The target is the molybdopterin synthase sulfur carrier subunit from Planctomycetota.

Target sequence: MVVQVLLFGPQARLVGSPSLPVEILEDRITAARVLATLAESVPQLAASLPASRLAVNHEFAESHTPIKPGDEVALIGMVSGG

Starting nanobody, numbered sequentially along the chain: QVQLVESGGGSVQAGGSLRLSCAASGVTGDIYAMGWFRQAPGKQREFVAAIRWKGGSTYYADSVKGRFTITRDNAKNTMYLQMDSLKPEDTAVYYCNADEGDDDGDVYDYWGQGTQVTVSS

Predicted complex (target, then binder):
């Protein structure tokens, strides 16, 4: 499954895109799996990810929150160095 | 270059309300998101709320959810933050942030100069 992860602010600028496709080959996908995949595959986000959370359908997700096709997934940096 | 101008800050008593505005000018690309951050003395600038420009999806920090409401007026490139049930902990400089994409796919983020909100107990 490919999850489009929306990015905002400095994270979008560092990546150079308002979103990233994240491919996960498993049938069941959680917020934790998406964050782990971002940490493994997107080095531009490595410094900011520990202070970031995923939102799924406009609600901040817990680690076990499932992600389904059609869900809106966003990465929010909770602090800025500013 | 995009310029962001915040307004609406001020002093209120706990339990009061304020409405912040952020107007974006000089936009040549597409604004795709705007948001608010705040910074209290001695703290890092922290996320408050964001809104996607297309679709209008909103996101709130846990500390403000249910009390603050972010809205936008796409025609004016203006974002608002309605702050109700204010607490002394909400005292901070509030910064507007905007994300712009251009035709080349480049992304830019812009910041306003900030507006002070002070909540007295």
């Amino acid at each position: 499954m490919v999850v489009q992860v929306l990015l905002f602010g400095p994270q979008a600028r560092l990546v150079g895109s308002p979103s990233l496709p994240v491919e996960i080959l498993e049938d069941r996908i959680t917020a934790a799996r998406v964050l782990a995949t971002l940490a493994e595959s997107v080095p531009q986000l490595a410094a900011s990810l520990p202070a970031s959370r995923l939102a799924v359908n406009h609600e901040f997700a817990e680690s076990h929150t499932p992600i389904k096709p059609g869900d809106e997934v966003a990465l929010i940096g909770m602090v800025s160095g500013g | 270059q995009v310029q962001l101008v915040e307004s609406g800050g001020g002093s209120v008593q706990a339990g009061g309300s304020l409405r912040l505005s952020c107007a974006a000018s000089g936009v040549t690309g597409d604004i795709y998101a705007m948001g608010w951050f705040r910074q209290a003395p001695g703290k890092q600038r922290e996320f408050v709320a964001a809104i996607r420009w297309k679709g209008g999806s909103t996101y709130y920090a846990d500390s403000v959810k249910g009390r603050f409401t972010i809205t936008r007026d796409n025609a004016k490139n203006t974002m608002y933050l309605q702050m109700d049930s204010l607490k002394p902990e909400d005292t901070a400089v509030y910064y507007c942030n905007a994300d712009e994409g251009d035709d080349d796919g480049d992304v830019y983020d812009y910041w306003g100069q900030g507006t002070q909100v002070t909540v007295s107990s």

Every structure and outcome here comes from prediction, and no binding was measured.

## Candidate 1: Y32L/Y59A

In the nanobody's CDR1, Tyr32 rests against the target's Pro18. In CDR2, Tyr59 lies against the target's Phe8, Ala55, His58, Ala74 and Ile76 and hydrogen-bonds to Glu72. If Y32L/Y59A is made, binding is likely to be far poorer, so the starting sequence remains the working design.

The candidate cannot be placed reliably on the target, leaving no new contacts to read. Alanine lacks both the ring and the hydroxyl of Tyr59, a plausible cause, but the leucine may share the blame.

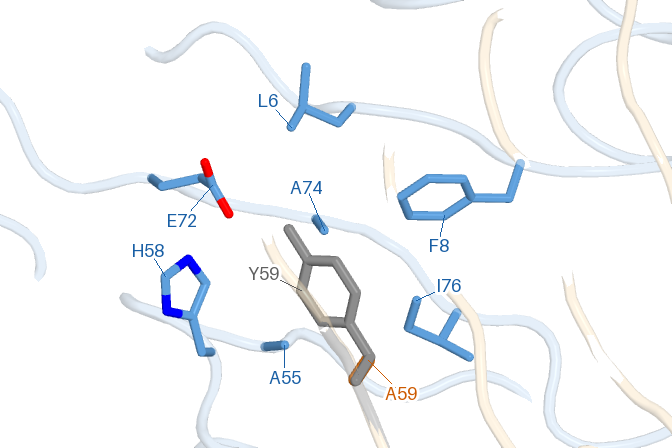
Y59A, overlaid on the earlier design's pose near the target's Phe8, His58, Glu72 and Ile76, with the old side chain gray, the new one orange and target residues blue. These views use one predicted model apiece and draw its polar contacts as dashes; the text goes by what most predictions agree on, which may be fewer bonds.

## Candidate 2: T58A

The binder's Thr58, in CDR2, only grazes the target's His58. Judged against the working design, T58A confers essentially no change in predicted binding, and it is not kept.

Alanine brushes His58 just as lightly, while the binder's framework Phe47 picks up a contact with the target's Phe60. The threonine's hydroxyl and methyl groups appear to contribute little.

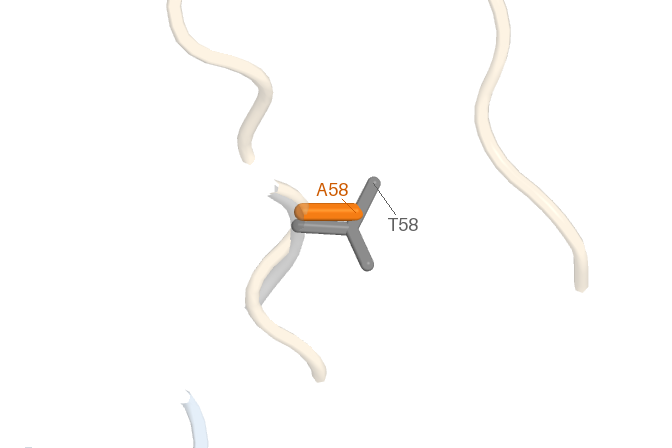
T58A, with no target residue close enough to be drawn.

## Candidate 3: G55T

Gly55, also in the binder's CDR2, has no lasting contact with the target. Introduced into this binder, G55T is a predicted improvement, and the candidate becomes the working design.

Threonine makes no steady contact either, but its neighbors gain some. The binder's Ala50 now meets the target's Phe8, and Arg52 hydrogen-bonds to the backbone of the target's Leu7 and Pro18. Replacing flexible glycine with a branched residue may settle the loop into a shape that presents Arg52 better.

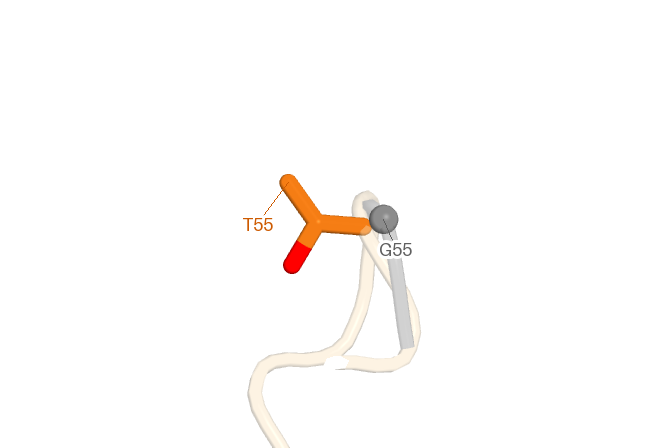
G55T, with no target residue near enough to appear.

## Candidate 4: Y59Q/N97T

The binder's Tyr59 covers the largely nonpolar patch around the target's Phe8 and Ile76, while Asn97 in CDR3 just brushes the target's Gly9. Carrying Y59Q/N97T, the binder is expected to bind far worse than the working design, and the pair is dropped.

No dependable binding arrangement emerges. Glutamine can form hydrogen bonds but has no broad aromatic face, so it probably covers the patch poorly. The effect of N97T cannot be separated out.

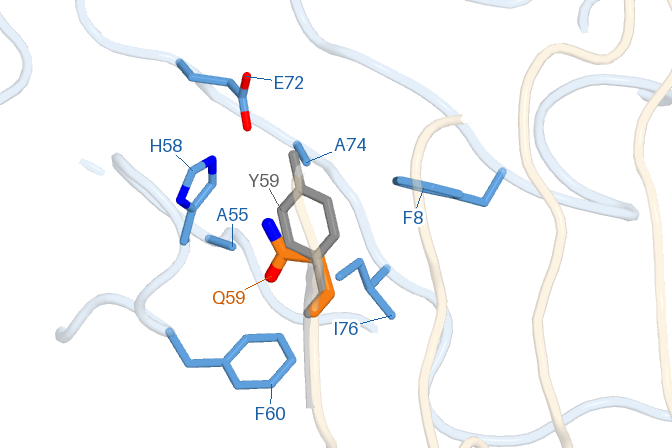
Y59Q, overlaid on the earlier design's pose among the target's Phe8, His58, Phe60, Glu72 and Ile76.

## Candidate 5: D30S/R52Y

Asp30, in the binder's CDR1, has no steady partner. Arg52 lies along the target's Leu6 and Phe8 and bonds to the backbone of Leu7 and Pro18. If D30S/R52Y is made, binding is likely to be poorer, so the working design stands.

Ser30 finds no partner either. Tyr52 keeps the contacts with Leu6 and Phe8 but loses the backbone hydrogen bonds, which arginine's long reach and multiple donors suit well. That loss is a reasonable explanation, though D30S may contribute.

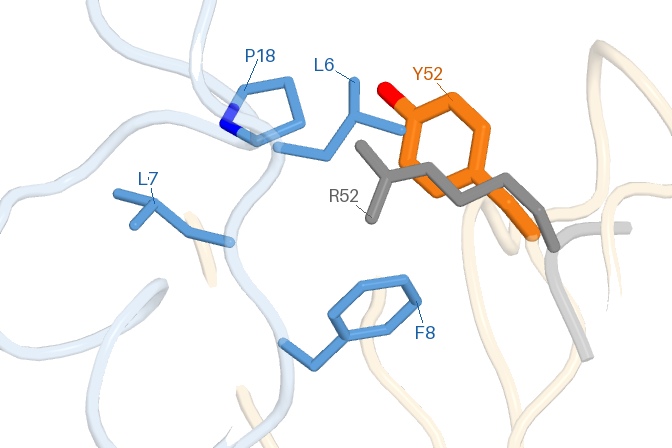
R52Y beside the target's Leu6, Leu7, Phe8 and Pro18.

## Candidate 6: Y59A/D99E

This candidate changes the binder's Tyr59, with its nonpolar contacts and its bond to the target's Glu72, and CDR3's Asp99, which hydrogen-bonds to the backbone of the target's Gly9. Judged against the working design, Y59A/D99E confers greatly diminished predicted binding and is set aside.

The position of the binder becomes uncertain. Glutamate keeps the charge but may be too long for the Gly9 bond. Still, Y59A is shared with candidate 1, which makes it the stronger suspect.

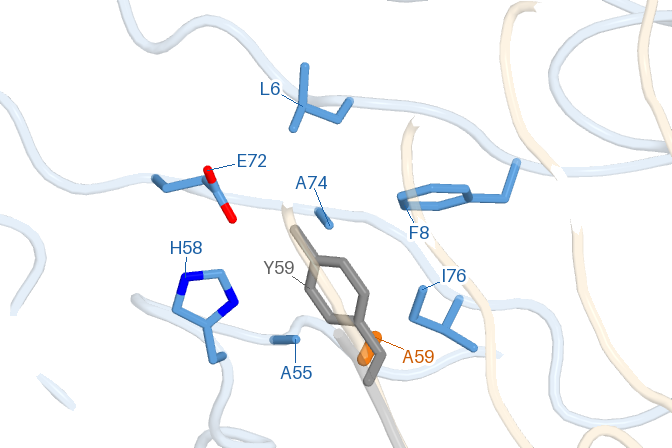
Y59A with the target's Phe8, Ala55, His58, Glu72, Ala74 and Ile76.

## Candidate 7: Y59K

Here the binder's Tyr59 is changed alone, at its seat between the target's Phe8, His58, Glu72 and Ile76. Introduced into this binder, Y59K is a major setback for predicted binding and is not adopted.

Again there is no trustworthy placement, and this time a single swap is responsible. Lysine could in principle pair with Glu72, but a slender, charged chain is probably a poor substitute for a ring on a mostly nonpolar surface.

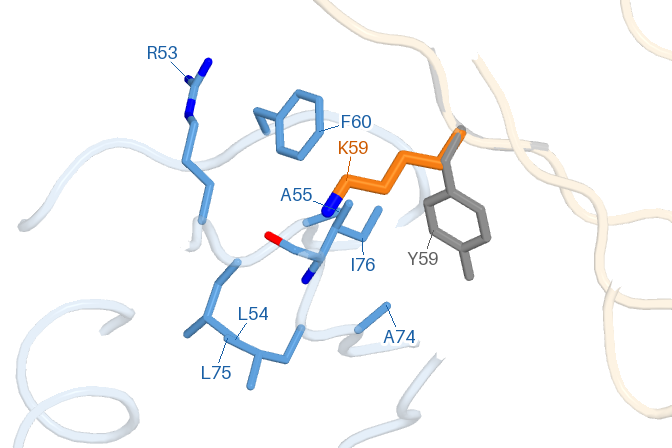
Y59K, overlaid on the earlier design's pose near the target's Arg53, Ala55, Phe60, Ala74 and Ile76.

## Candidate 8: A33N/Y59A

The binder's Ala33, in CDR1, and Tyr59 both touch the target's Phe8, with the tyrosine also reaching Ile76 and Glu72. Carrying A33N/Y59A, the binder is predicted to bind much worse than the working design, which stays in place.

The complex is too uncertain for contacts to be assigned. A larger, polar asparagine could sit badly against Phe8, but with the tyrosine also gone, the result says little about position 33.

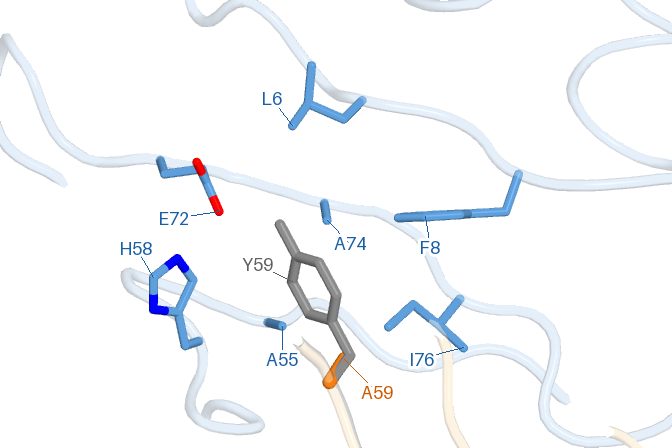
Y59A, overlaid on the earlier design's pose beside the target's Leu6, Phe8, His58, Glu72 and Ile76.

## Candidate 9: T58F/Y59K

The binder's Thr58 skims the target's His58, while Tyr59 next door spans the patch from Phe8 to Glu72. If T58F/Y59K is made, binding is likely to be far poorer, and neither swap is kept.

As with Y59K alone, no convincing placement is found. An aromatic ring one position earlier does not appear to stand in for the tyrosine, perhaps because it points in a different direction.

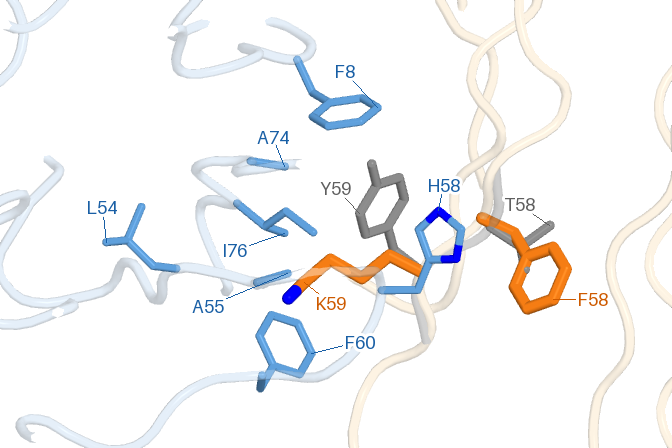
T58F/Y59K, overlaid on the earlier design's pose near the target's Phe8, Ala55, His58, Phe60 and Ile76.

## Candidate 10: D30I

The binder's Asp30 makes no persistent contact with the target. Judged against the working design, D30I confers diminished predicted binding and is discarded.

Isoleucine also stays clear of the target. Elsewhere, the binder's Asp99 moves against the target's Gly9, and Arg52 loses its bond to the Pro18 backbone. The effect seems indirect, perhaps through the shape of CDR1. It is also a reason not to blame candidate 5 entirely on R52Y.

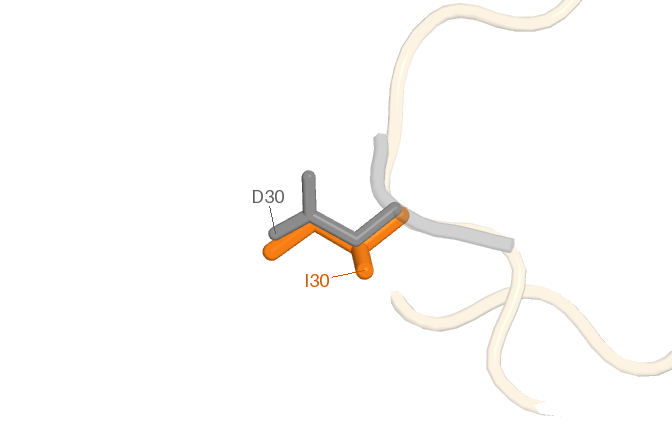
D30I, with no target residue within drawing distance.

## Candidate 11: V107A

Val107, in the binder's CDR3, nestles against the target's Ala12, Arg13, Gly16 and Ser17. Introduced into this binder, V107A is a predicted setback for binding, so valine stays.

Alanine still touches Ala12 and Ser17 but no longer reaches Arg13 or Gly16. Valine's branched side chain probably fills this spot, where a target helix gives way to a loop, more completely.

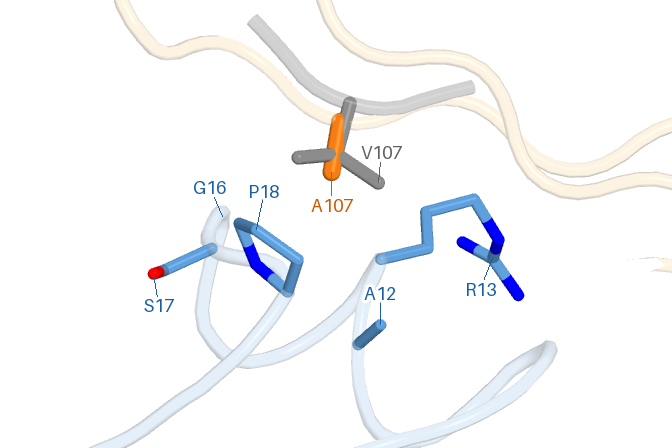
V107A against the target's Ala12, Arg13, Gly16, Ser17 and Pro18.

## Candidate 12: R52V/V107L

The binder's Arg52 touches the target's Leu6 and Phe8 and bonds to the backbone of Leu7 and Pro18, while Val107 sits against Ala12, Arg13, Gly16 and Ser17. Carrying R52V/V107L, the binder is expected to bind worse than the working design, and the pair is left behind.

Val52 retains only Phe8. Leu107 touches Ala12, Gly16, Ser17 and Pro18, and meets Arg13 through a backbone hydrogen bond. The binder's framework Arg45 also loses contact with the target's Gly82. Since leucine stays well engaged, the missing arginine is the likelier cause, though neither swap is tested alone.

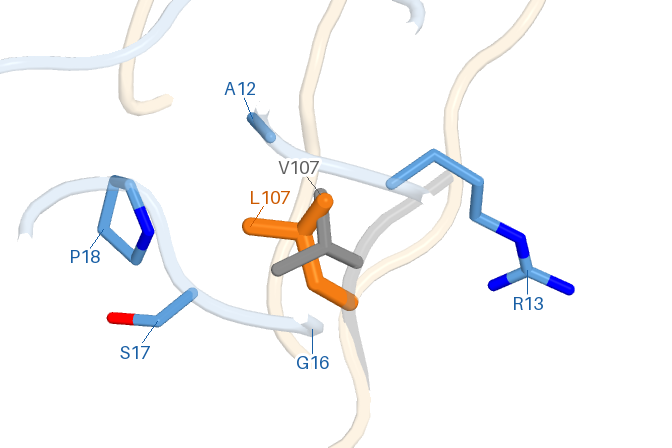
V107L next to the target's Ala12, Arg13, Gly16, Ser17 and Pro18.

## Candidate 13: Y32F/T58A

The binder's Tyr32 leans on the target's Pro18, and Thr58 has only a glancing contact with the target's His58. If Y32F/T58A is made, binding is likely to be far better. This becomes the working design, with G55T retained.

Phe32 keeps Pro18 and adds the target's Ala12, while Ala58 still only grazes His58. Removing the hydroxyl may let the ring settle more closely against these nonpolar residues. The neutral result for T58A in candidate 2 points toward Y32F as the main contributor, but that test preceded G55T, so a joint effect remains possible.

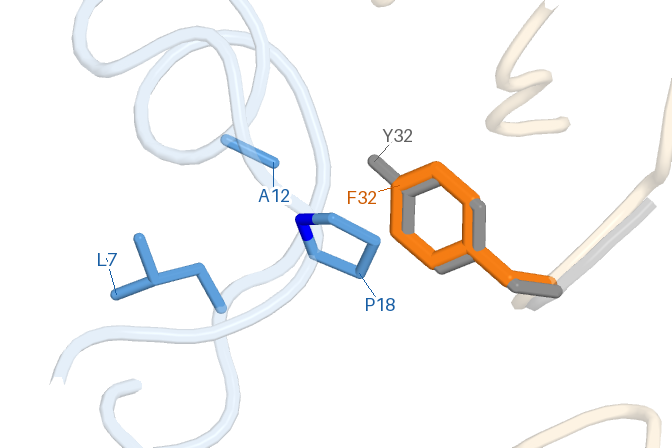
Y32F with the target's Leu7, Ala12 and Pro18.

## Candidate 14: R52F

The binder's Arg52 combines contacts along the target's Leu6 and Phe8 with hydrogen bonds to the Leu7 and Pro18 backbone. Judged against the working design, R52F confers sharply diminished predicted binding and is not carried forward.

Phe52 touches Leu6, Leu7, Phe8, Ala74 and Ile76, but forms no hydrogen bonds. The binder's Tyr59 loses Phe8 and Ile76, Phe37 and Phe47 now meet Phe8, and Asp109 shifts from the target's Gly9 toward Arg13. The new ring seems to intrude on Tyr59's patch while giving up the backbone bonds, so broader nonpolar contact at one position need not help the whole interface.

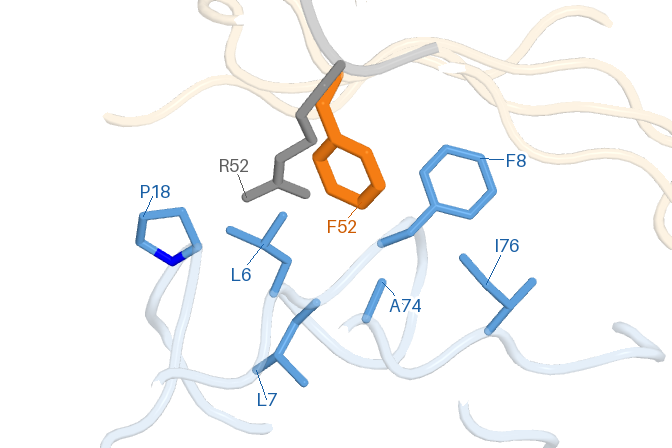
R52F among the target's Leu6, Leu7, Phe8, Pro18, Ala74 and Ile76.

## Candidate 15: W53M/G101E

Neither Trp53 in the binder's CDR2 nor Gly101 in CDR3 touches the target consistently. Introduced into this binder, W53M/G101E is an improvement for predicted binding, and both swaps join the working design.

Met53 has no steady partner, whereas Glu101 reaches the target's Pro18 and the binder's Asp109 gains close contact with Arg13. Glutamate's methylene groups may lie against the proline ring, and replacing glycine may steady CDR3. Methionine could also act indirectly, so the credit belongs to the pair.

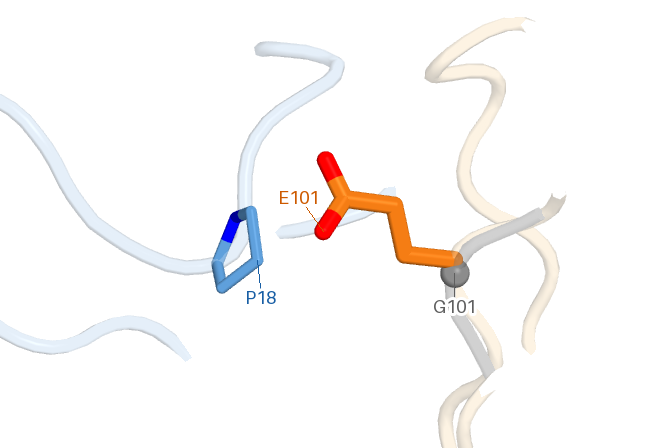
G101E beside the target's Pro18.

## Candidate 16: R52V/S57Y

The binder's Arg52 holds the target's Leu6, Phe8 and nearby backbone. Ser57, also in CDR2, touches the target's His58 and hydrogen-bonds to both it and Glu72. Carrying R52V/S57Y, the binder is predicted to bind far worse than the working design, and the pair is rejected.

Val52 keeps only Phe8, and Tyr57 touches His58 without either of serine's bonds. In the framework, Trp111 gains the target's Pro10 and Gln44 loses Val79. Stripping hydrogen bonds from both CDR2 positions probably explains the drop, though their shares are unknown.

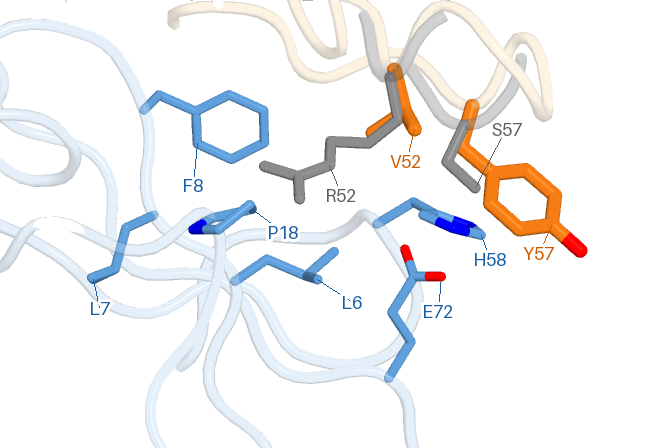
R52V/S57Y with the target's Leu6, Leu7, Phe8, Pro18, His58 and Glu72.

## The resulting design

The best design overall is candidate 15, which carries Y32F/W53M/G55T/T58A/G101E. It is predicted to bind far better than the starting nanobody, with a confidently modelled interface.

Final sequence: QVQLVESGGGSVQAGGSLRLSCAASGVTGDIFAMGWFRQAPGKQREFVAAIRMKTGSAYYADSVKGRFTITRDNAKNTMYLQMDSLKPEDTAVYYCNADEEDDDGDVYDYWGQGTQVTVSS

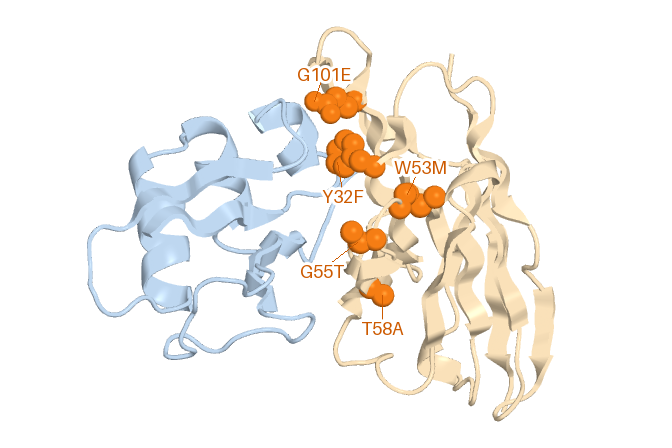
The whole final complex, with the target pale blue, the binder pale orange and the side chains that differ from the start as orange spheres.

## What this target wants

The predictions favor tyrosine at binder position 59, with its ring on the target's Phe8, Ala55, His58, Ala74 and Ile76 and its hydroxyl at Glu72. They favor arginine at 52, bonded to the target's backbone at Leu7 and Pro18. Every candidate that replaces either residue fares worse. A small hydrogen-bonding serine appears to suit position 57, although it is never changed alone.

Around the target's Ala12 and Pro18, the predictions favor a nonpolar ring at binder position 32 and more bulk than alanine at 107, where valine serves. They also favor Thr55, which seems to act through loop shape, and Met53 together with Glu101. Position 58 accepts alanine.

Other contacts in the final model are never probed by a swap. The binder's Phe37, Arg45 and Phe47 hold the target's tail from Met78 to Gly82, partly through backbone hydrogen bonds. Its Asp62, Lys65 and Asp109 form salt bridges with the target's Arg53, Glu59 and Arg13, respectively.

The predictions argue against small or flexible polar replacements at 59, aromatic or short nonpolar residues at 52, alanine at 107 and isoleucine at 30.